# Fitting a minibinder to a putative DNA alkylation repair enzyme

The target is a putative bacterial DNA alkylation repair enzyme: MKDFDRCIRMLDEFLPYVDNWATCDQMTVRMFRKNTDRLLPHVRRWLDSDHTYTVRYAIGCLMNCYLDDEFRGEYPQMAAHADNGEYYVSMMTAWYFATALAKQYDAAIPFIEQRRLRPETHRRTIQKAIESFRITDQQKQYLRTLR

The starting design is a 76-residue minibinder: DDDDEDDKSRLLNILLKIGRELEEKYDPFYFYEKYYDYDDDDDDDYYLSLEDMLEIVENNDDYDDAYEIIRKLFFR

The two are predicted to dock like this:
Amino acid sequence: MKDFDRCIRMLDEFLPYVDNWATCDQMTVRMFRKNTDRLLPHVRRWLDSDHTYTVRYAIGCLMNCYLDDEFRGEYPQMAAHADNGEYYVSMMTAWYFATALAKQYDAAIPFIEQRRLRPETHRRTIQKAIESFRITDQQKQYLRTLR
Amino acid sequence: DDDDEDDKSRLLNILLKIGRELEEKYDPFYFYEKYYDYDDDDDDDYYLSLEDMLEIVENNDDYDDAYEIIRKLFFR
């Protein structure tokens, strides 16, 4: 509990200084998966940041902590909305949606069918999903038609 | 506590240094496949967490020693 608050404070101190995707992606916090109710307000706040790698980090949290039992149907739109076209944000959005196609297919597939993602994010999402062994051959075949 | 702030500062600098090295070596899209996509067992994650790295820094006052331990684990 105090450890959770310490991790949040440390991330708030670190994130403004992050200047590359690899540092961003290394800052995984093991306890977040067991504290998703407490984490969500901070993810929402980080998604609203002007800082590229803070937004990237928040989308990563949505992917790592909110696609299993704690999933809600509003979360894919939060990830899509945060994609501002910056390269490293759009790449994490594509990772998010490829993972969502594997874990929450029915909630994620409308974003591909309706072309609700930026063009490059759309393309990268399909490329990543087709390469995944978590997605069925039938789903991969359908996704190829949506390129 | 001043020691806690020194530890966090050293950790941040180590993360930035290692991240810049990784960025030169890897495509972010390829990095995802290496460290996230092919491990379905969340309980057996072998990645180095922020909690783990802070402990390494707390136990190694010298920046270069802490850096080498963390770097070795990332570039194994």
């Amino acid at each position: 509990m105090k450890d959770f608050d310490r991790c949040i404070r440390m991330l708030d101190e670190f994130l403004p200084y992050v200047d590359n995707w690899a540092t961003c992606d290394q800052m995984t916090v093991r306890m977040f998966r067991k504290n998703t109710d407490r984490l969500l307000p901070h993810v929402r706040r980080w998604l609203d940041s002007d800082h590229t790698y803070t937004v990237r980090y928040a989308i990563g949290c949505l992917m790592n902590c909110y696609l299993d039992d704690e999933f809600r149907g509003e979360y894919p739109q939060m990830a899509a909305h945060a994609d501002n076209g910056e390269y490293y944000v759009s790449m994490m959005t594509a990772w998010y949606f490829a993972t969502a196609l594997a874990k929450q297919y029915d909630a994620a597939i409308p974003f591909i069918e309706q072309r609700r993602l930026r063009p490059e994010t759309h393309r990268r999402t399909i490329q990543k999903a087709i390469e995944s062994f978590r997605i069925t051959d039938q789903q991969k075949q359908y996704l190829r038609t949506l390129r | 506590d001043d020691d806690d702030e020194d530890d966090k500062s050293r950790l941040l600098n180590i993360l930035l240094k290692i991240g810049r090295e990784l960025e030169e070596k890897y495509d972010p899209f390829y990095f995802y496949e290496k460290y996230y996509d092919y491990d379905d067992d969340d309980d057996d994650d072998y990645y180095l967490s922020l909690e783990d790295m802070l402990e390494i820094v707390e136990n190694n006052d010298d920046y270069d020693d802490a850096y080498e331990i963390i770097r070795k684990l990332f570039f194994r």

Every structure and binding outcome here is computed rather than measured.

The binder's first helix lays L11, L12 and L15 against target F14. Its second helix brings P28, F29, F31 and Y32 to a surface spanning target W21, M91 and W95. On the third, L50 nestles among target M10, L11, M27 and V29, while E51 hydrogen-bonds to the target backbone. Each step makes substitutions in the running best, initially this design.

1. I18->V and D44->E in the binder: predicted to be on par with the running best. Either side chain at position 18 only grazes target Q26, and loop position 44 finds no lasting partner. Neither substitution is kept.

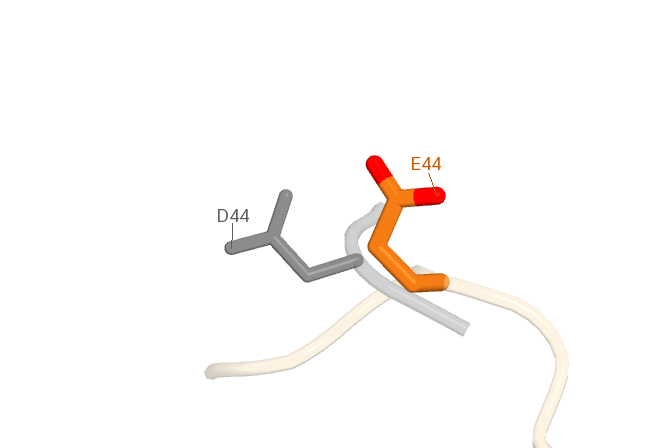
D44->E, with no target residue near enough to draw; close-ups show old side chains gray, new ones orange and target residues blue. Dashes in these pictures mark polar contacts in a single prediction; the description keeps to bonds found in a majority of the models.

2. Introduced into the running best, F29->Y and F31->L produce no net change in predicted binding. Y29 still rests on target M91, W95 and K128 but loses target R124 and a backbone hydrogen bond, while L31 adds target A22 and D25. These shifts may cancel, and the starting design stays.

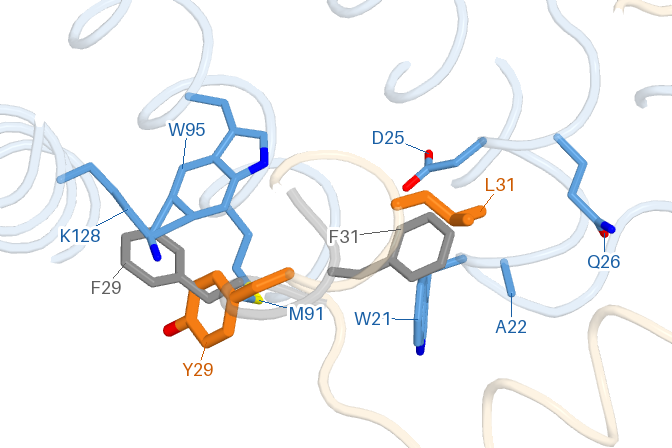
F29->Y and F31->L with target W21, D25, M91, W95 and K128.

3. The binder bearing L15->F and D40->S is predicted to engage the target less tightly than the running best does. F15 retains leucine's partners, target F14, Q26 and M27, and S40 gains a backbone hydrogen bond to target R134. The contacts do not explain the loss.

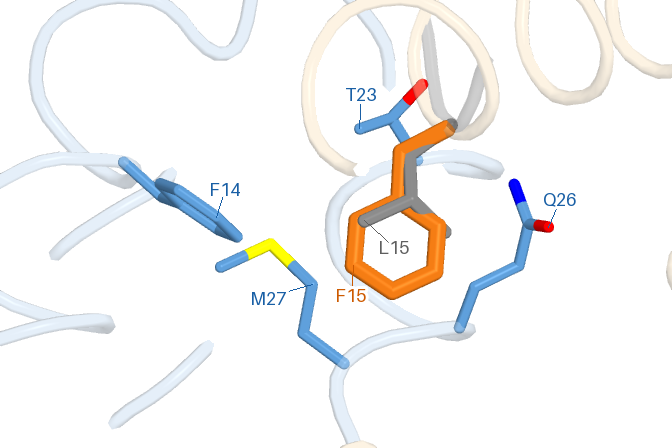
L15->F with target F14, T23, Q26 and M27.

4. E23->A and F29->D in the binder: predicted to bind better than the running best. A23 sits against target N20 and W21. D29 replaces much of the ring's packing with salt bridges to target R124 and K128 and a hydrogen bond to target W95. An acid plausibly suits this basic patch, though either substitution could be responsible. Both carry forward.

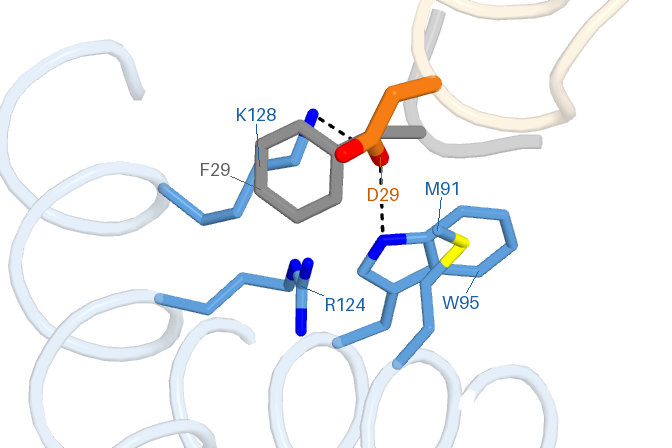
F29->D with target M91, W95, R124 and K128.

5. Introduced together, Y32->L and D39->E leave predicted binding about level. L32 keeps target W95 but gives up target W21 and the hydrogen bond to target D25. E39 preserves the salt bridge to target R134 and adds target S132 and F133, perhaps compensating. Neither is kept.

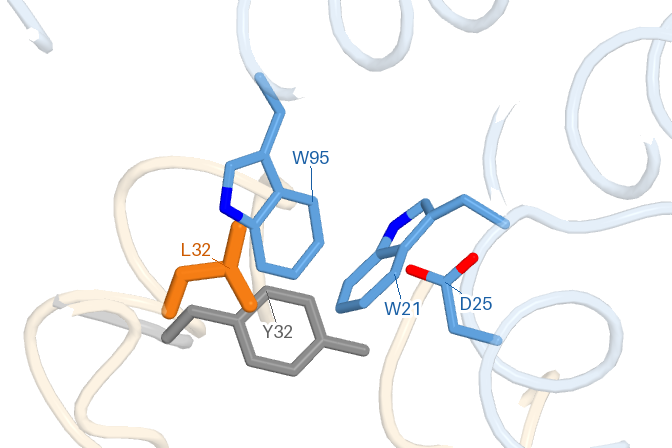
Y32->L with target W21, D25 and W95.

6. The binder bearing K8->R, L15->D, D27->I and E33->D is predicted to bind far less tightly than the running best. No reliable bound arrangement emerges. Putting a charge where L15 meets hydrophobic target F14 and M27 is a plausible cause, and isoleucine cannot reproduce D27's side-chain hydrogen bond to target Y87.

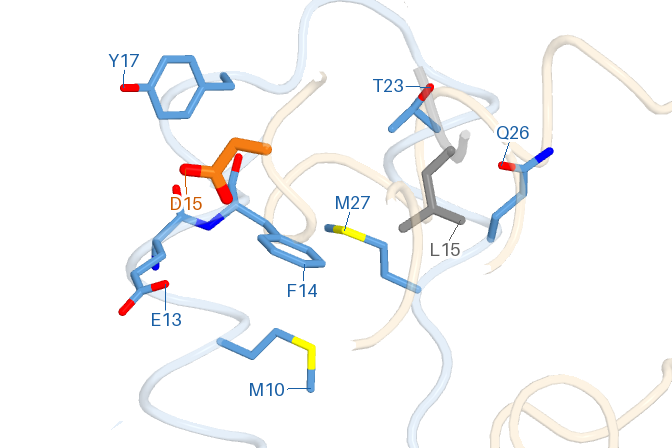
L15->D, overlaid on the earlier pose, with target F14, T23, Q26 and M27.

7. L11->F and L15->V in the binder: predicted to be poorer than the running best. Position 11 still touches target F14, but V15 withdraws from target F14, Q26 and M27, keeping only target T23. Valine may be too short here, and it also favors helices less than leucine does.

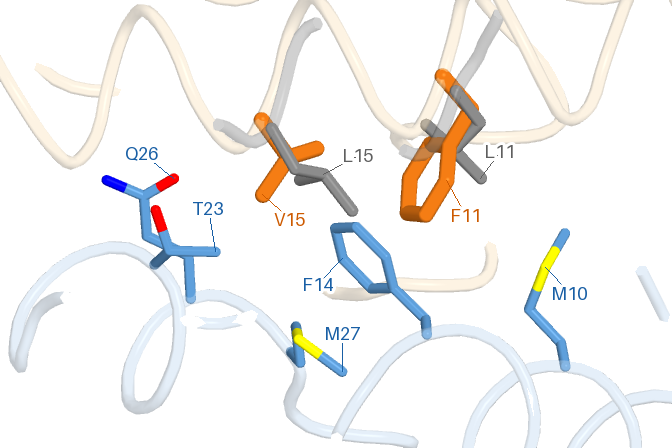
L15->V and L11->F with target F14, T23, Q26 and M27.

8. Introduced into the running best, L22->Y, E33->R, D41->M and F75->M produce a gain in predicted binding. Three previously idle positions find partners: R33 forms a salt bridge with target E131, M41 leans on target W95, and M75's backbone hydrogen-bonds to target Q26. Y22 sits more loosely on target A22 than leucine did. Credit cannot be divided, and all four carry forward.

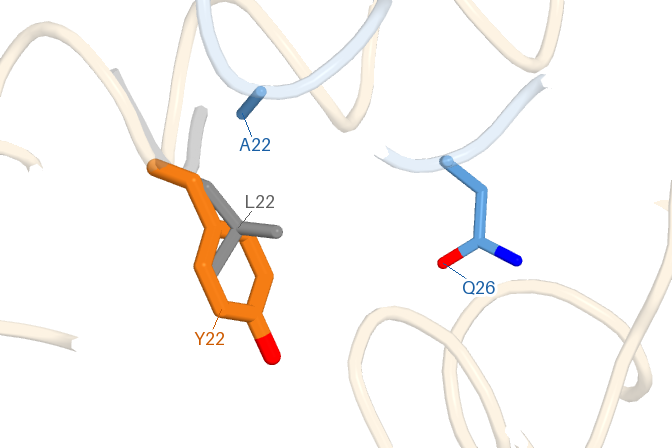
L22->Y with target A22 and Q26.

9. The binder bearing R20->L, Y32->Q, R33->I and E58->V is expected to engage far less tightly than the running best. It cannot be placed on the target with confidence. The substitutions remove the charges that pair with target D19, E131 and R6, plus a ring touching target W21 and W95, so the damage may be cumulative.

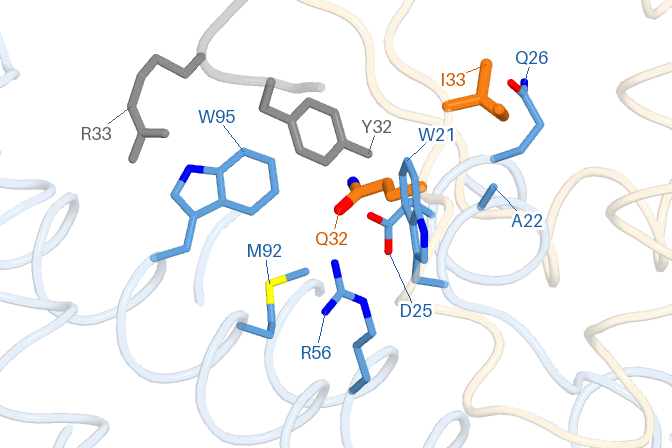
Y32->Q and R33->I, overlaid on the earlier pose, with target W21, D25 and W95.

10. F31->Y and Y47->F in the binder: predicted to match the running best. Either ring at position 31 rests on target W21. Position 47 moves from skimming target R30 to lying against target D25 and Q26, without evident benefit. Neither is kept.

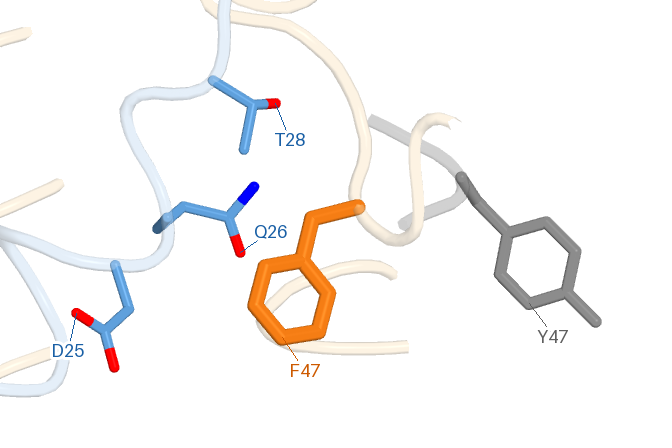
Y47->F with target D25, Q26 and T28, the old binder overlaid on the new pose.

11. Introduced together, L16->V, M41->F, L50->V and M53->I produce a large loss in predicted binding. V50 keeps its backbone hydrogen bond but no longer reaches target L11 or F14. F41 leaves target W95 for target R33, I53 loosens from target Q26, and position 16 stays marginal. An underfilled pocket around position 50 may be part of the cost.

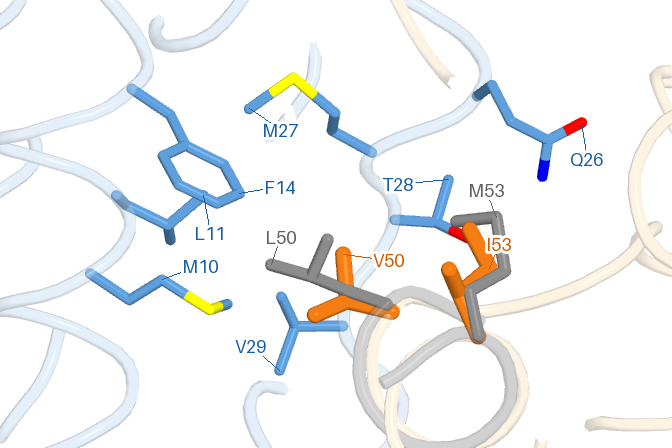
L50->V and M53->I with target M10, L11, F14, Q26 and M27.

12. The binder bearing Y38->S and M75->W is predicted to hold the target less tightly than the running best does. Serine gives up tyrosine's packing against target W95 and its hydrogen bond to target K128. W75 adds target D25 and still hydrogen-bonds to target Q26, apparently too little to compensate.

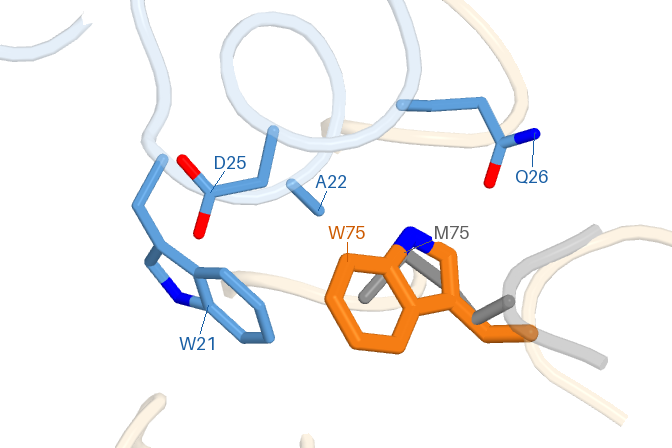
M75->W with target W21, A22, D25 and Q26.

13. A23->Y and D39->W in the binder: modelled as poorer than the running best. Y23 adds target Y88, but W39 forfeits aspartate's salt bridge to target R134 and its hydrogen bonds along target S132 to R134. With glutamate tolerated in step 5, this suggests that the site prefers an acid.

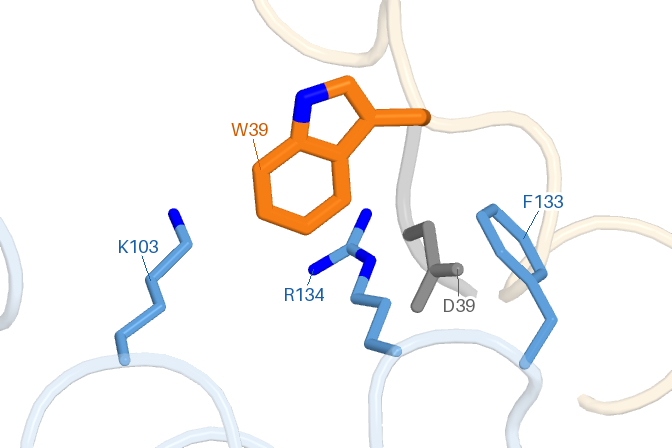
D39->W with target K103, F133 and R134, the old binder overlaid on the new pose.

14. Introduced into the running best, L11->Y, A23->F, Y32->R and L50->F produce a large drop in predicted binding. R32 pairs with target D25 but approaches the like-charged target R56. F23 trades target N20 for target A22 and Q26, Y11 keeps target F14, and F50 adds target C7. Repulsion and crowding are both possible causes.

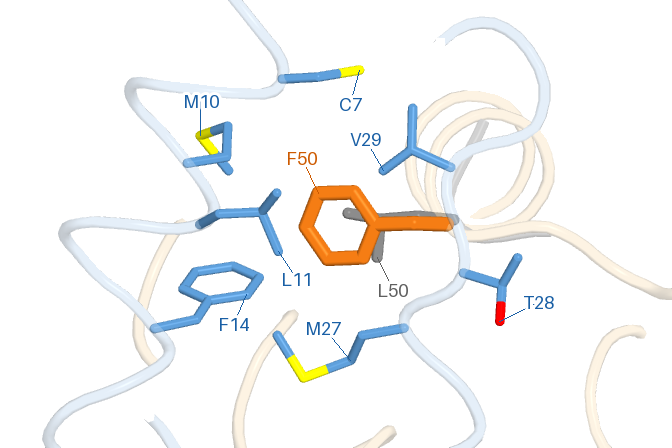
L50->F with target C7, M10, L11, F14, M27 and V29.

15. The binder bearing G19->Q and D29->G is predicted to engage far less tightly than the running best. Q19 reaches the backbone of target Y17 and D19, while G29 loses target M91 and the salt bridge to target K128. The pose shifts, and binder K8 and L11 leave target F14. Added bulk, a lost anchor or both could be responsible.

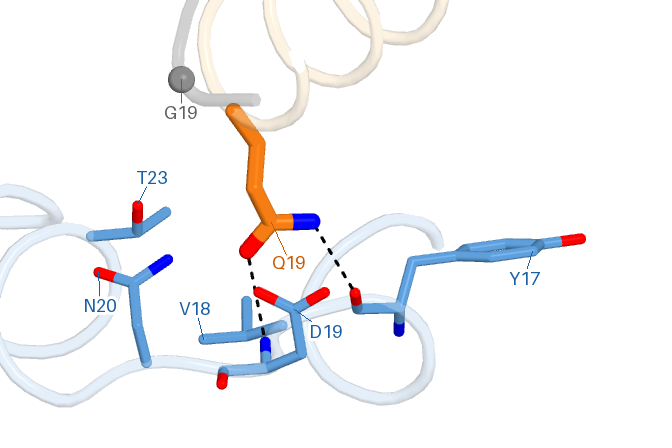
G19->Q with target Y17, V18, D19 and T23, the old binder overlaid on the new pose.

16. G19->L and D43->K in the binder: predicted to be weaker than the running best. Where glycine only brushed the surface, L19 presses on target A22, T23 and Q26, and binder L15 loses target F14 and its hydrogen bond to target T23. K43 has no stable partner. As in step 15, bulk at position 19 may displace the first helix.

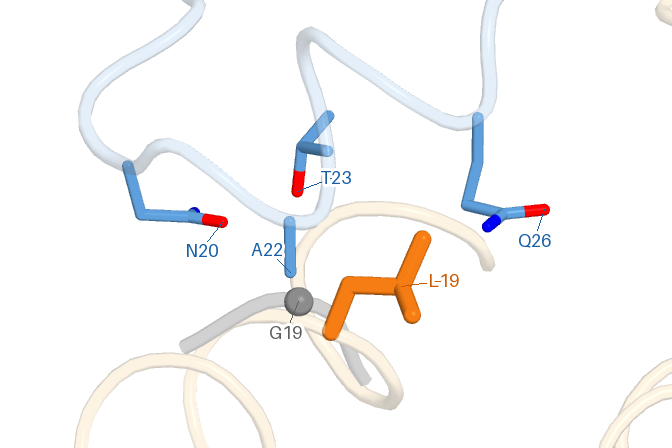
G19->L with target N20, A22, T23 and Q26.

17. Introduced together, K8->S and F74->I produce a loss in predicted binding. S8 keeps target F14 but loses target M10 and the salt bridge to target E13. I74 holds target Q26 but lets go of target A22. Both smaller side chains seem to lack reach.

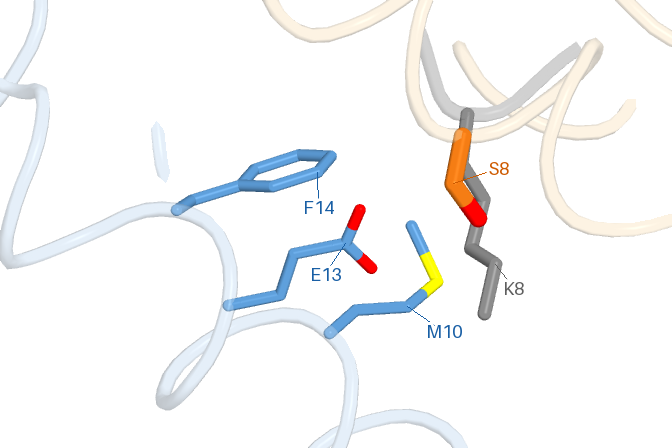
K8->S with target M10, E13 and F14.

18. The binder bearing R20->Y, Y26->F, F31->S and E58->I is expected to bind far less tightly than the running best. Salt bridges to target D19 and R6 disappear, though Y20 hydrogen-bonds to the former. Target W21 loses both the ring of binder F31 and the backbone hydrogen bond from position 26. These losses probably add up.

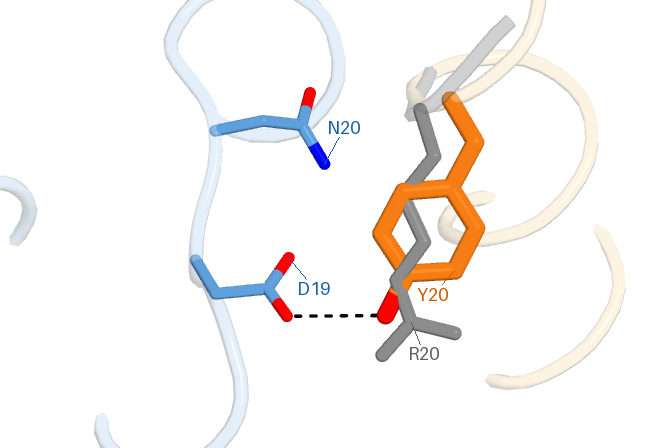
R20->Y with target D19 and N20.

19. E51->Q and F74->N in the binder: predicted to be poorer than the running best. Q51 abandons the hydrogen bonds to the backbone of target R30 and M31 and touches target C7 instead, perhaps because a carboxylate accepts those bonds better. N74 swaps aromatic packing for a hydrogen bond to target Q26.

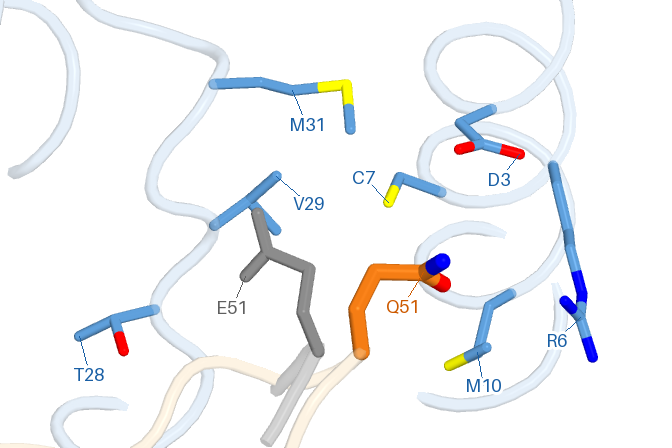
E51->Q with target C7, V29 and M31.

The best design overall comes from step 8, carries E23->A, F29->D, L22->Y, E33->R, D41->M and F75->M, and is predicted to bind better than the start, with a confidently modelled interface: DDDDEDDKSRLLNILLKIGREYAEKYDPDYFYRKYYDYDDMDDDDYYLSLEDMLEIVENNDDYDDAYEIIRKLFMR

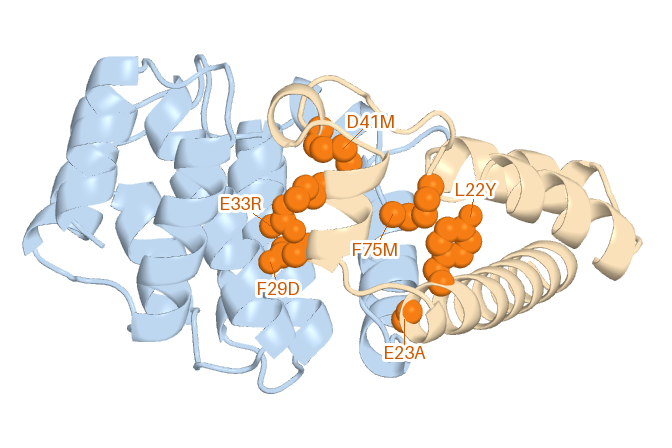
The final complex, with the target pale blue, the binder pale orange and side chains that differ from the start as orange spheres.

So what does this target want? Because the substitutions come in groups, each preference is an inference. The predictions favor leucines at binder positions 15 and 50, against the hydrophobic patch around target F14 and M27, with glycine at 19 and a small residue at 23. They also favor aromatic or hydrophobic cover for target W21 and W95 from positions 31, 32, 38 and 41, with leucine tolerated at the first two.

Around this packing, the predictions favor matched charges: acids at 29, 39 and 58 for target K128, R134 and R6, and bases at 8, 20 and 33 for target E13, D19 and E131. Glutamate at 51 holds the target backbone. They disfavor bulk at 19, resizing either leucine, a charge at 15, arginine at 32 near target R56, and removing several salt bridges at once.